Q: What surface does this 94-residue minibinder cover on its target, a NimA-like FMN-containing flavoprotein from Hyphomicrobiales?

The target is: MAAGVSTAAPGGESLAARGENSSCHYSDNEEEAMMIIRELTHNQCISLIEAKRVARLGCSLDGQPYVVTIFYAYAEGHAYAFTLPGRKLDIMRANPKVALLVEETGSGRSWKSAMAEGSFEELPDRIGHKTLRERAWTLLSKYSDWWEPGALKPELPPVTDQSPHTFFRIHIDRVTGREAIDVEEQP

The starting binder is: DNDKKYKAFGRNAIIMLVFSIDGDEESVKEIMQEFKQKIEGANDEEEAKEILKQFAEALAEKFDVDLEALEELVDFFFDKYQKYLEENEDEDDQ

Predicted complex (target, then binder):
Amino acid sequence: MAAGVSTAAPGGESLAARGENSSCHYSDNEEEAMMIIRELTHNQCISLIEAKRVARLGCSLDGQPYVVTIFYAYAEGHAYAFTLPGRKLDIMRANPKVALLVEETGSGRSWKSAMAEGSFEELPDRIGHKTLRERAWTLLSKYSDWWEPGALKPELPPVTDQSPHTFFRIHIDRVTGREAIDVEEQP
Amino acid sequence: DNDKKYKAFGRNAIIMLVFSIDGDEESVKEIMQEFKQKIEGANDEEEAKEILKQFAEALAEKFDVDLEALEELVDFFFDKYQKYLEENEDEDDQ
């Protein structure tokens, strides 16, 4: 029986005639034809925001934008988070208008992004805000991602909190979003 | 299994600490990955807590953030993790 078979001959293409010329144009055109950009619906934006835990937070003061990354959890029109003292907290206390940008990279060249515009609301360590702080911790700790694997049961919040960290939420007023779809990867 | 849980706790606490301060993602990327690898090498939950305290020191030095505040946040996360373990160890075998 035939036993040998080494056929990986990469150099056989020297015989390819020349055809020509601007072959780069064909490649560029094919790649452009394979992508579609479209807007996300409101529900698609909310679904993306609800599914993610990391966002770019945009805030501003005196015309100066400031952007940082935060960890958050979404529920019922709000993104809950906490922060230590710092510039983002100072800015949001002075101007509560903020934006959140979330994104997801899919297979190939696919991606989604959604931006939420909204308002900062501090949940201070005072009477009247304890239930919201407990809700914020519950939401932030519920997802198994931060205790992979294994589901985490949200437990009773700490009794005394004189900690320097500040819980806050962002009330979401408006969302917009876009996605890029690779046509050959449509299900 | 507790071995996997304290490593997951450590990795997620690193994420929570980094995003609780005013740091940009690029400037923390290398230090986050370094300390995530240290967590993977930890032998128990107490060692993971110590690695998180070292991470807090590194963050405070780089970003001019109050170290005591970061260490209190580590203690807060560890307390929550300890309570989670007590309820999930299944020590009721009677």

A: Its first and fourth helices cover an aromatic patch including target Phe71, Phe82, Trp137 and Trp146. A loop and the second helix meet a basic edge formed by target Arg56, Arg87 and Lys88. All structures and outcomes here are computed, not measured.

Q: Call the best design so far the parent. What comes of tyrosine in place of binder Ala8 and arginine in place of both Asn12 and Val65?

A: The design ranks far lower, with no reliable pose. Ala8 and Asn12 sit by target Trp146, so larger residues may crowd it, but no single change can be blamed.

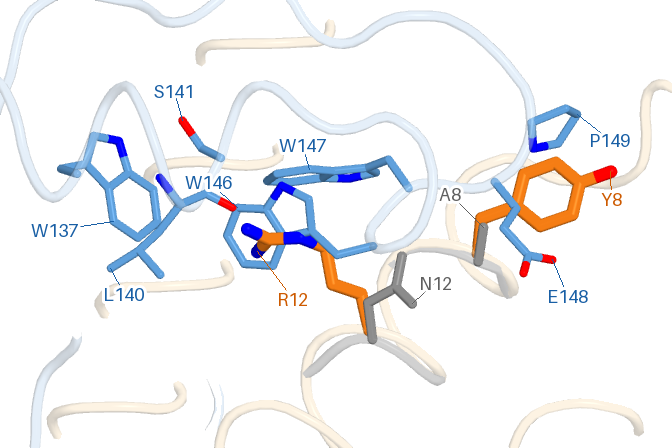
Tyr8 and Arg12 are overlaid on the parent's pose near target Trp146, with old side chains gray, new ones orange and target residues blue. Throughout, dashed lines are the polar contacts of just the one model drawn; the text follows the consensus of the predictions, so the two can differ.

Q: What about tryptophan in place of Met16, valine in place of Phe19 and isoleucine in place of Ser20?

A: This is computed to be strongly unfavorable, and the binder's placement becomes uncertain. In the parent, Met16 and Phe19 rest on target Phe71, while Ser20's backbone hydrogen-bonds to target Thr83, Leu84 and Lys88. Reshaping all three probably spoils that fit.

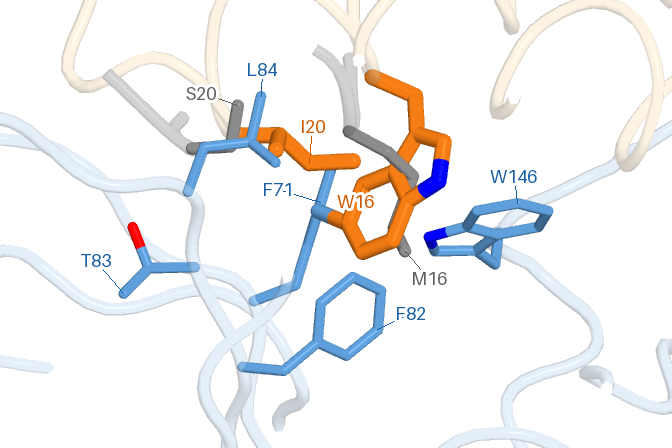
Trp16 and Ile20 appear with target Phe71, Phe82 and Leu84.

Q: And valine in place of Ala8, alone?

A: It ranks about level, so the parent stays. A glancing contact with target Trp146 gives way to packing against target Asp145.

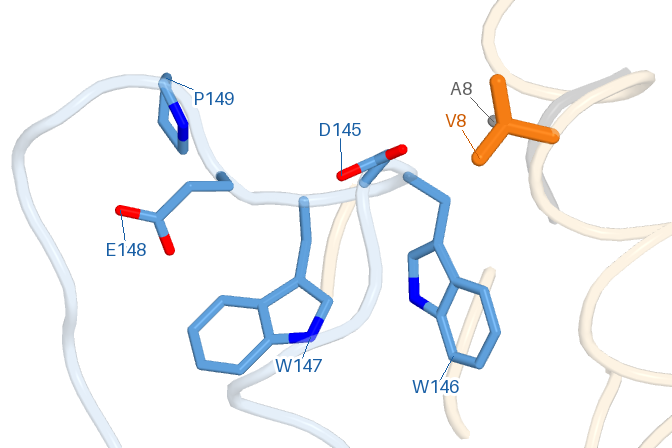
Val8 appears with target Asp145 and Trp146.

Q: How does valine in place of Ala69 fare?

A: It ranks lower. Ala69, on the fourth helix, lies against target Pro164, and the variant has no dependable pose. A branched side chain may fit poorly there.

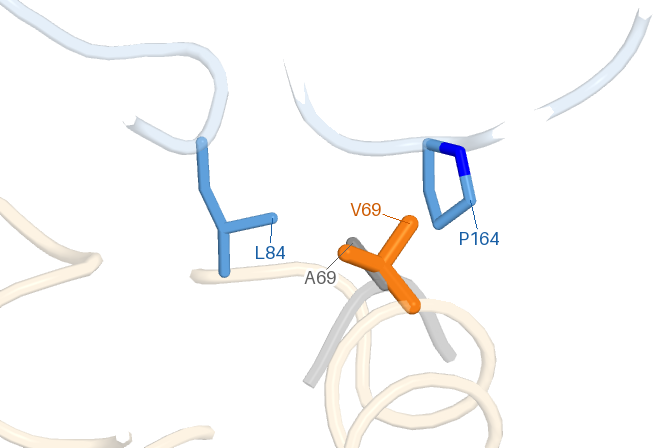
Val69 is shown with target Leu84 and Pro164.

Q: What of valine in place of Ile15, lysine in place of Glu72 and isoleucine in place of Phe77?

A: Together they are computed to be unfavorable, leaving the pose unresolved. Originally Ile15 meets target Phe71, Glu72 meets target Pro164, and Phe77 meets target Phe82 and Trp137. Smaller hydrophobic residues may cover those rings less well.

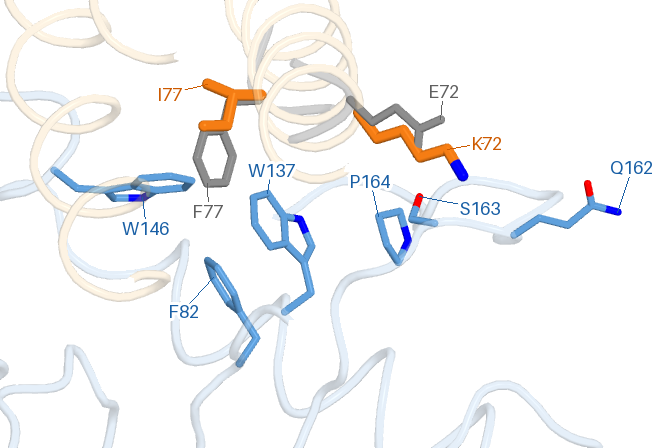
Ile77 and Lys72 are overlaid on the parent's pose near target Phe82, Trp137 and Pro164.

Q: And leucine in place of Phe19, with aspartate in place of Tyr84?

A: The pair ranks lower, and no trustworthy pose emerges. Phe19 sits against target Val54, Thr69, Ile70 and Phe71, and Tyr84 against target Leu152. Losing either ring could be responsible.

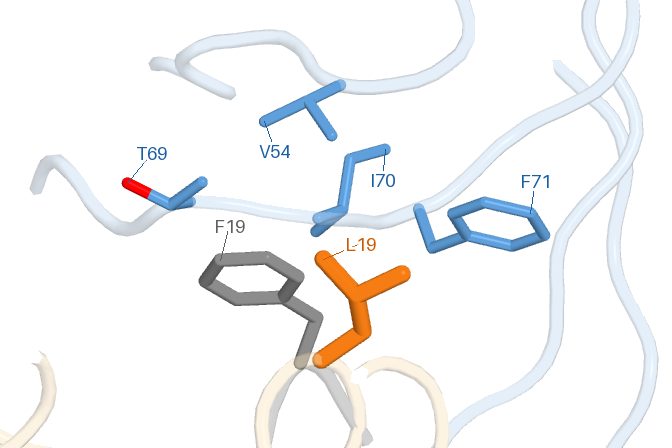
Leu19 is overlaid on the parent's pose near target Val54 and Phe71.

Q: What happens with alanine in place of Asp22 and proline in place of Ala69?

A: The design ranks much lower and cannot be placed reliably. Alanine cannot reproduce the loop aspartate's salt bridge to target Lys88 or its hydrogen bonds to the backbone of target Arg87 and Lys88. Proline may also distort the fourth helix.

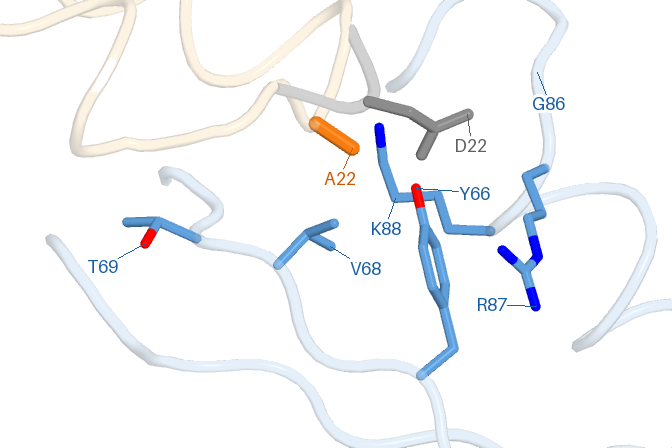
Ala22 is overlaid on the parent's pose near target Tyr66, Arg87 and Lys88.

Q: How about methionine in place of Phe9 and tyrosine in place of Phe19?

A: This ranks higher and becomes the parent. Tyr19 keeps the same target neighbors, while Met9 gives up a faint contact with target Trp146. The contacts don't explain the gain.

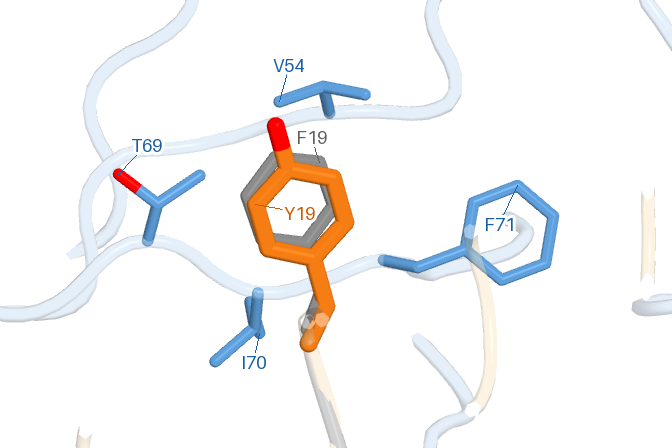
Tyr19 appears with target Val54, Thr69, Ile70 and Phe71.

Q: And leucine in place of Asn12, with tryptophan in place of Phe76?

A: The pair is computed to be favorable, and both carry forward. Where Asn12 only grazes target Trp146, Leu12 nestles among target Phe71, Trp137, Ser141 and Trp146, plausibly because a nonpolar side chain suits those rings. Trp76 keeps target Trp137 and His165, loses target Phe167 and hydrogen-bonds to target Ser163. The pose also shifts, and the credit cannot be divided.

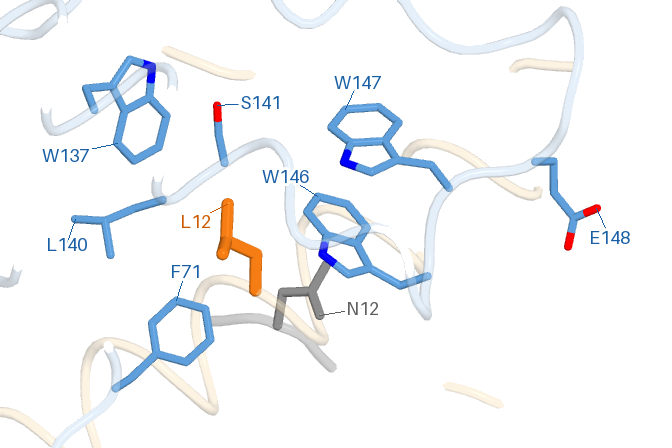
Leu12 is shown with target Phe71, Trp137, Ser141 and Trp146.

Q: What does asparagine in place of Ala69 do?

A: It ranks lower. Like alanine, it only brushes target Pro164, now along with target Leu84 and Pro85, while binder Leu12 loses target Trp146. As with valine, extra bulk may disturb how the binder sits.

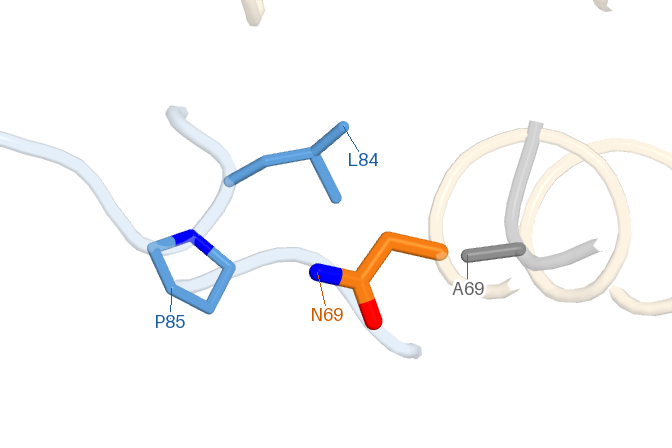
Asn69 appears with target Leu84 and Pro85.

Q: And that same change together with asparagine in place of Tyr19?

A: That ranks far below the parent. Asn19 hydrogen-bonds to the backbone of target Phe71 and Phe82 but abandons target Val54, Thr69 and Ile70. The binder shifts, and its Met16 loses target Phe71. Since Asn69 alone costs less, the new bonds seem a poor substitute for the ring.

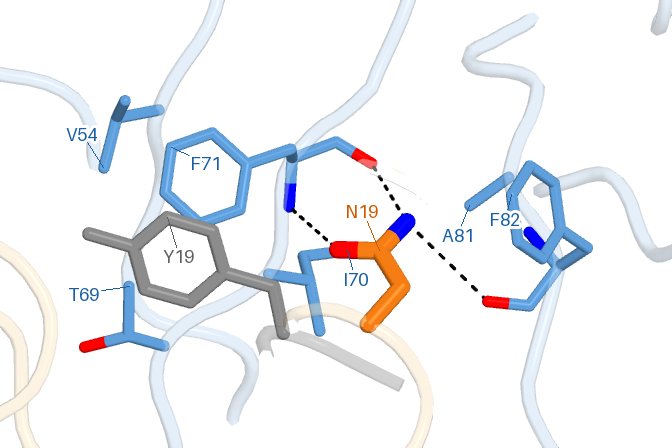
Asn19 is shown with target Val54, Phe71 and Phe82.

Q: What about lysine in place of Glu68, alanine in place of Lys80 and phenylalanine in place of Tyr84?

A: The design ranks higher, so all three fourth-helix changes join the parent. Position 84 trades target Lys153 for Trp146, Trp147 and Pro154, and position 80 trades target Val159 for Trp137 and Pro157. Position 68 makes no lasting contact either way. The added nonpolar packing may explain the gain, although binder Leu12 loses target Trp137.

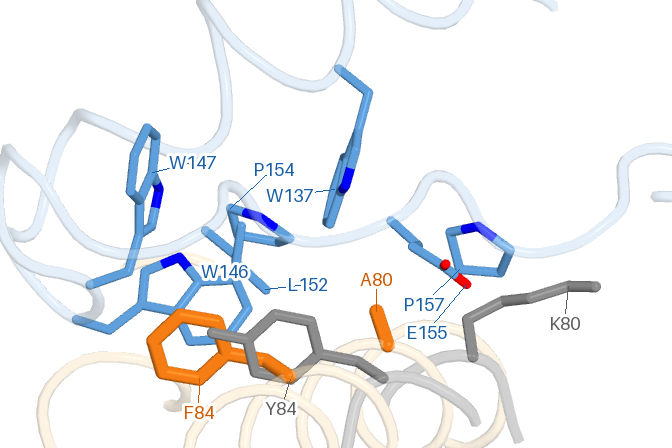
Phe84 and Ala80 appear with target Trp137, Trp146, Trp147 and Pro157.

Q: How does asparagine in place of Tyr19 fare with aspartate in place of Glu91?

A: It is computed to be very unfavorable, with no credible pose. Glu91 lies in a loop with no stable target contact, so the missing ring at position 19 is the likelier cause.

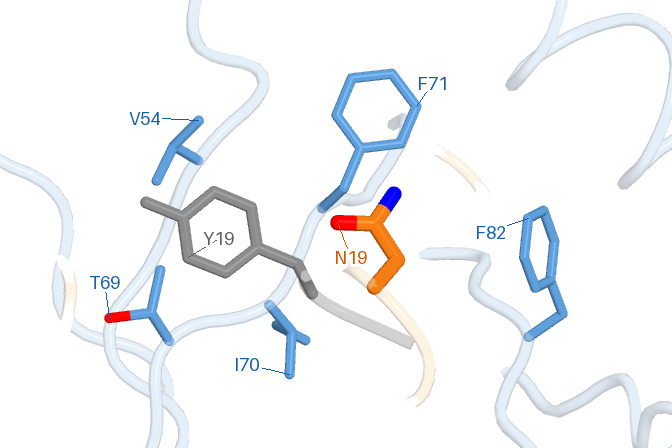
Asn19 appears with target Val54, Thr69 and Phe71.

Q: And leucine in place of Lys29?

A: This ranks higher and is kept. Neither residue at this second-helix position holds a target contact, but binder Glu25 gains a hydrogen bond to target Thr69, and binder Trp76 reaches target Phe82. The effect is presumably indirect.

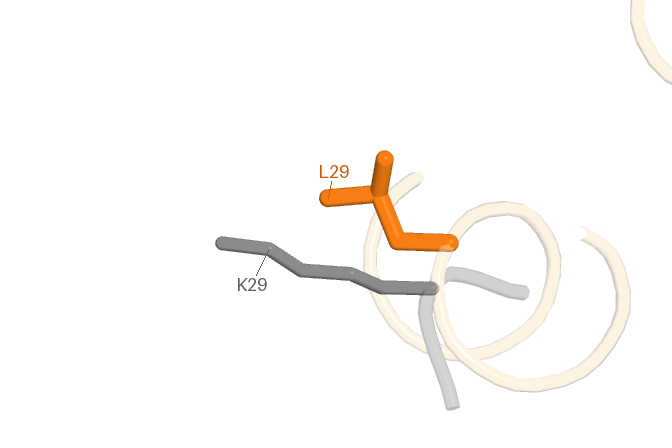
Leu29 is shown with no target residue near enough to draw.

Q: What comes of arginine in place of Glu25 and threonine in place of Asn88?

A: The design ranks far lower. Glu25's salt bridge to target Arg56 and hydrogen bond to target Thr69 disappear, leaving two arginines side by side. Thr88 loses the asparagine's packing and hydrogen bond to target Leu152. Both losses may contribute.

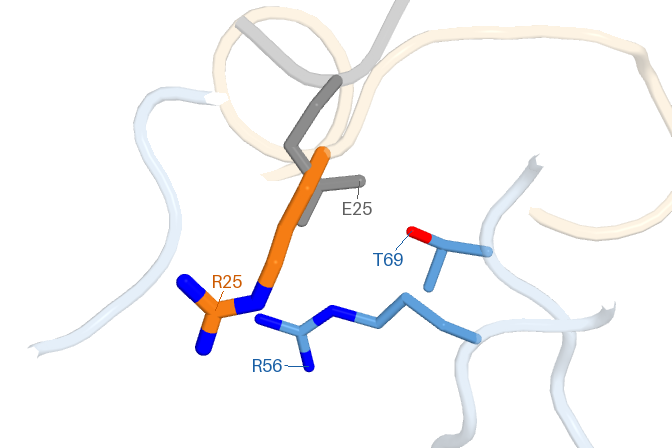
Arg25 appears with target Arg56 and Thr69.

Q: Which design is best overall?

A: The one carrying Met9, Leu12, Tyr19, Leu29, Lys68, Trp76, Ala80 and Phe84. It ranks far higher than the start, and its interface is predicted with confidence.

Its sequence is: DNDKKYKAMGRLAIIMLVYSIDGDEESVLEIMQEFKQKIEGANDEEEAKEILKQFAEALAEKFDVDLKALEELVDWFFDAYQKFLEENEDEDDQ

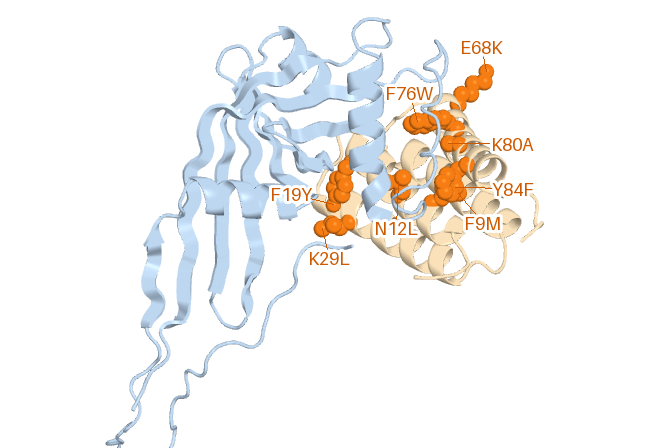
The final complex shows the target in pale blue, the binder in pale orange and the changed side chains as orange spheres.

Q: What does this target want from a binder?

A: The predictions favor two hydrophobic helix faces over the aromatic patch. On the first helix, that means an aromatic ring at 19, with Leu12, Ile15 and Met16 around target Phe71. On the fourth, it means Leu73, Trp76 and Phe77 over target Phe82 and Trp137, and Phe84 against target Trp146 and Trp147. Several of these arrive in groups or are never varied alone, so their individual worth is uncertain.

Around that core, the favored designs keep their polar anchors: Ser20 and Asp22 by target Lys88, Glu25 opposite target Arg56, and Asn88 at target Leu152. The predictions argue against enlarging Ala69 or removing the ring at 19 and, more tentatively, against losing the acid at 22 or putting a positive charge at 25.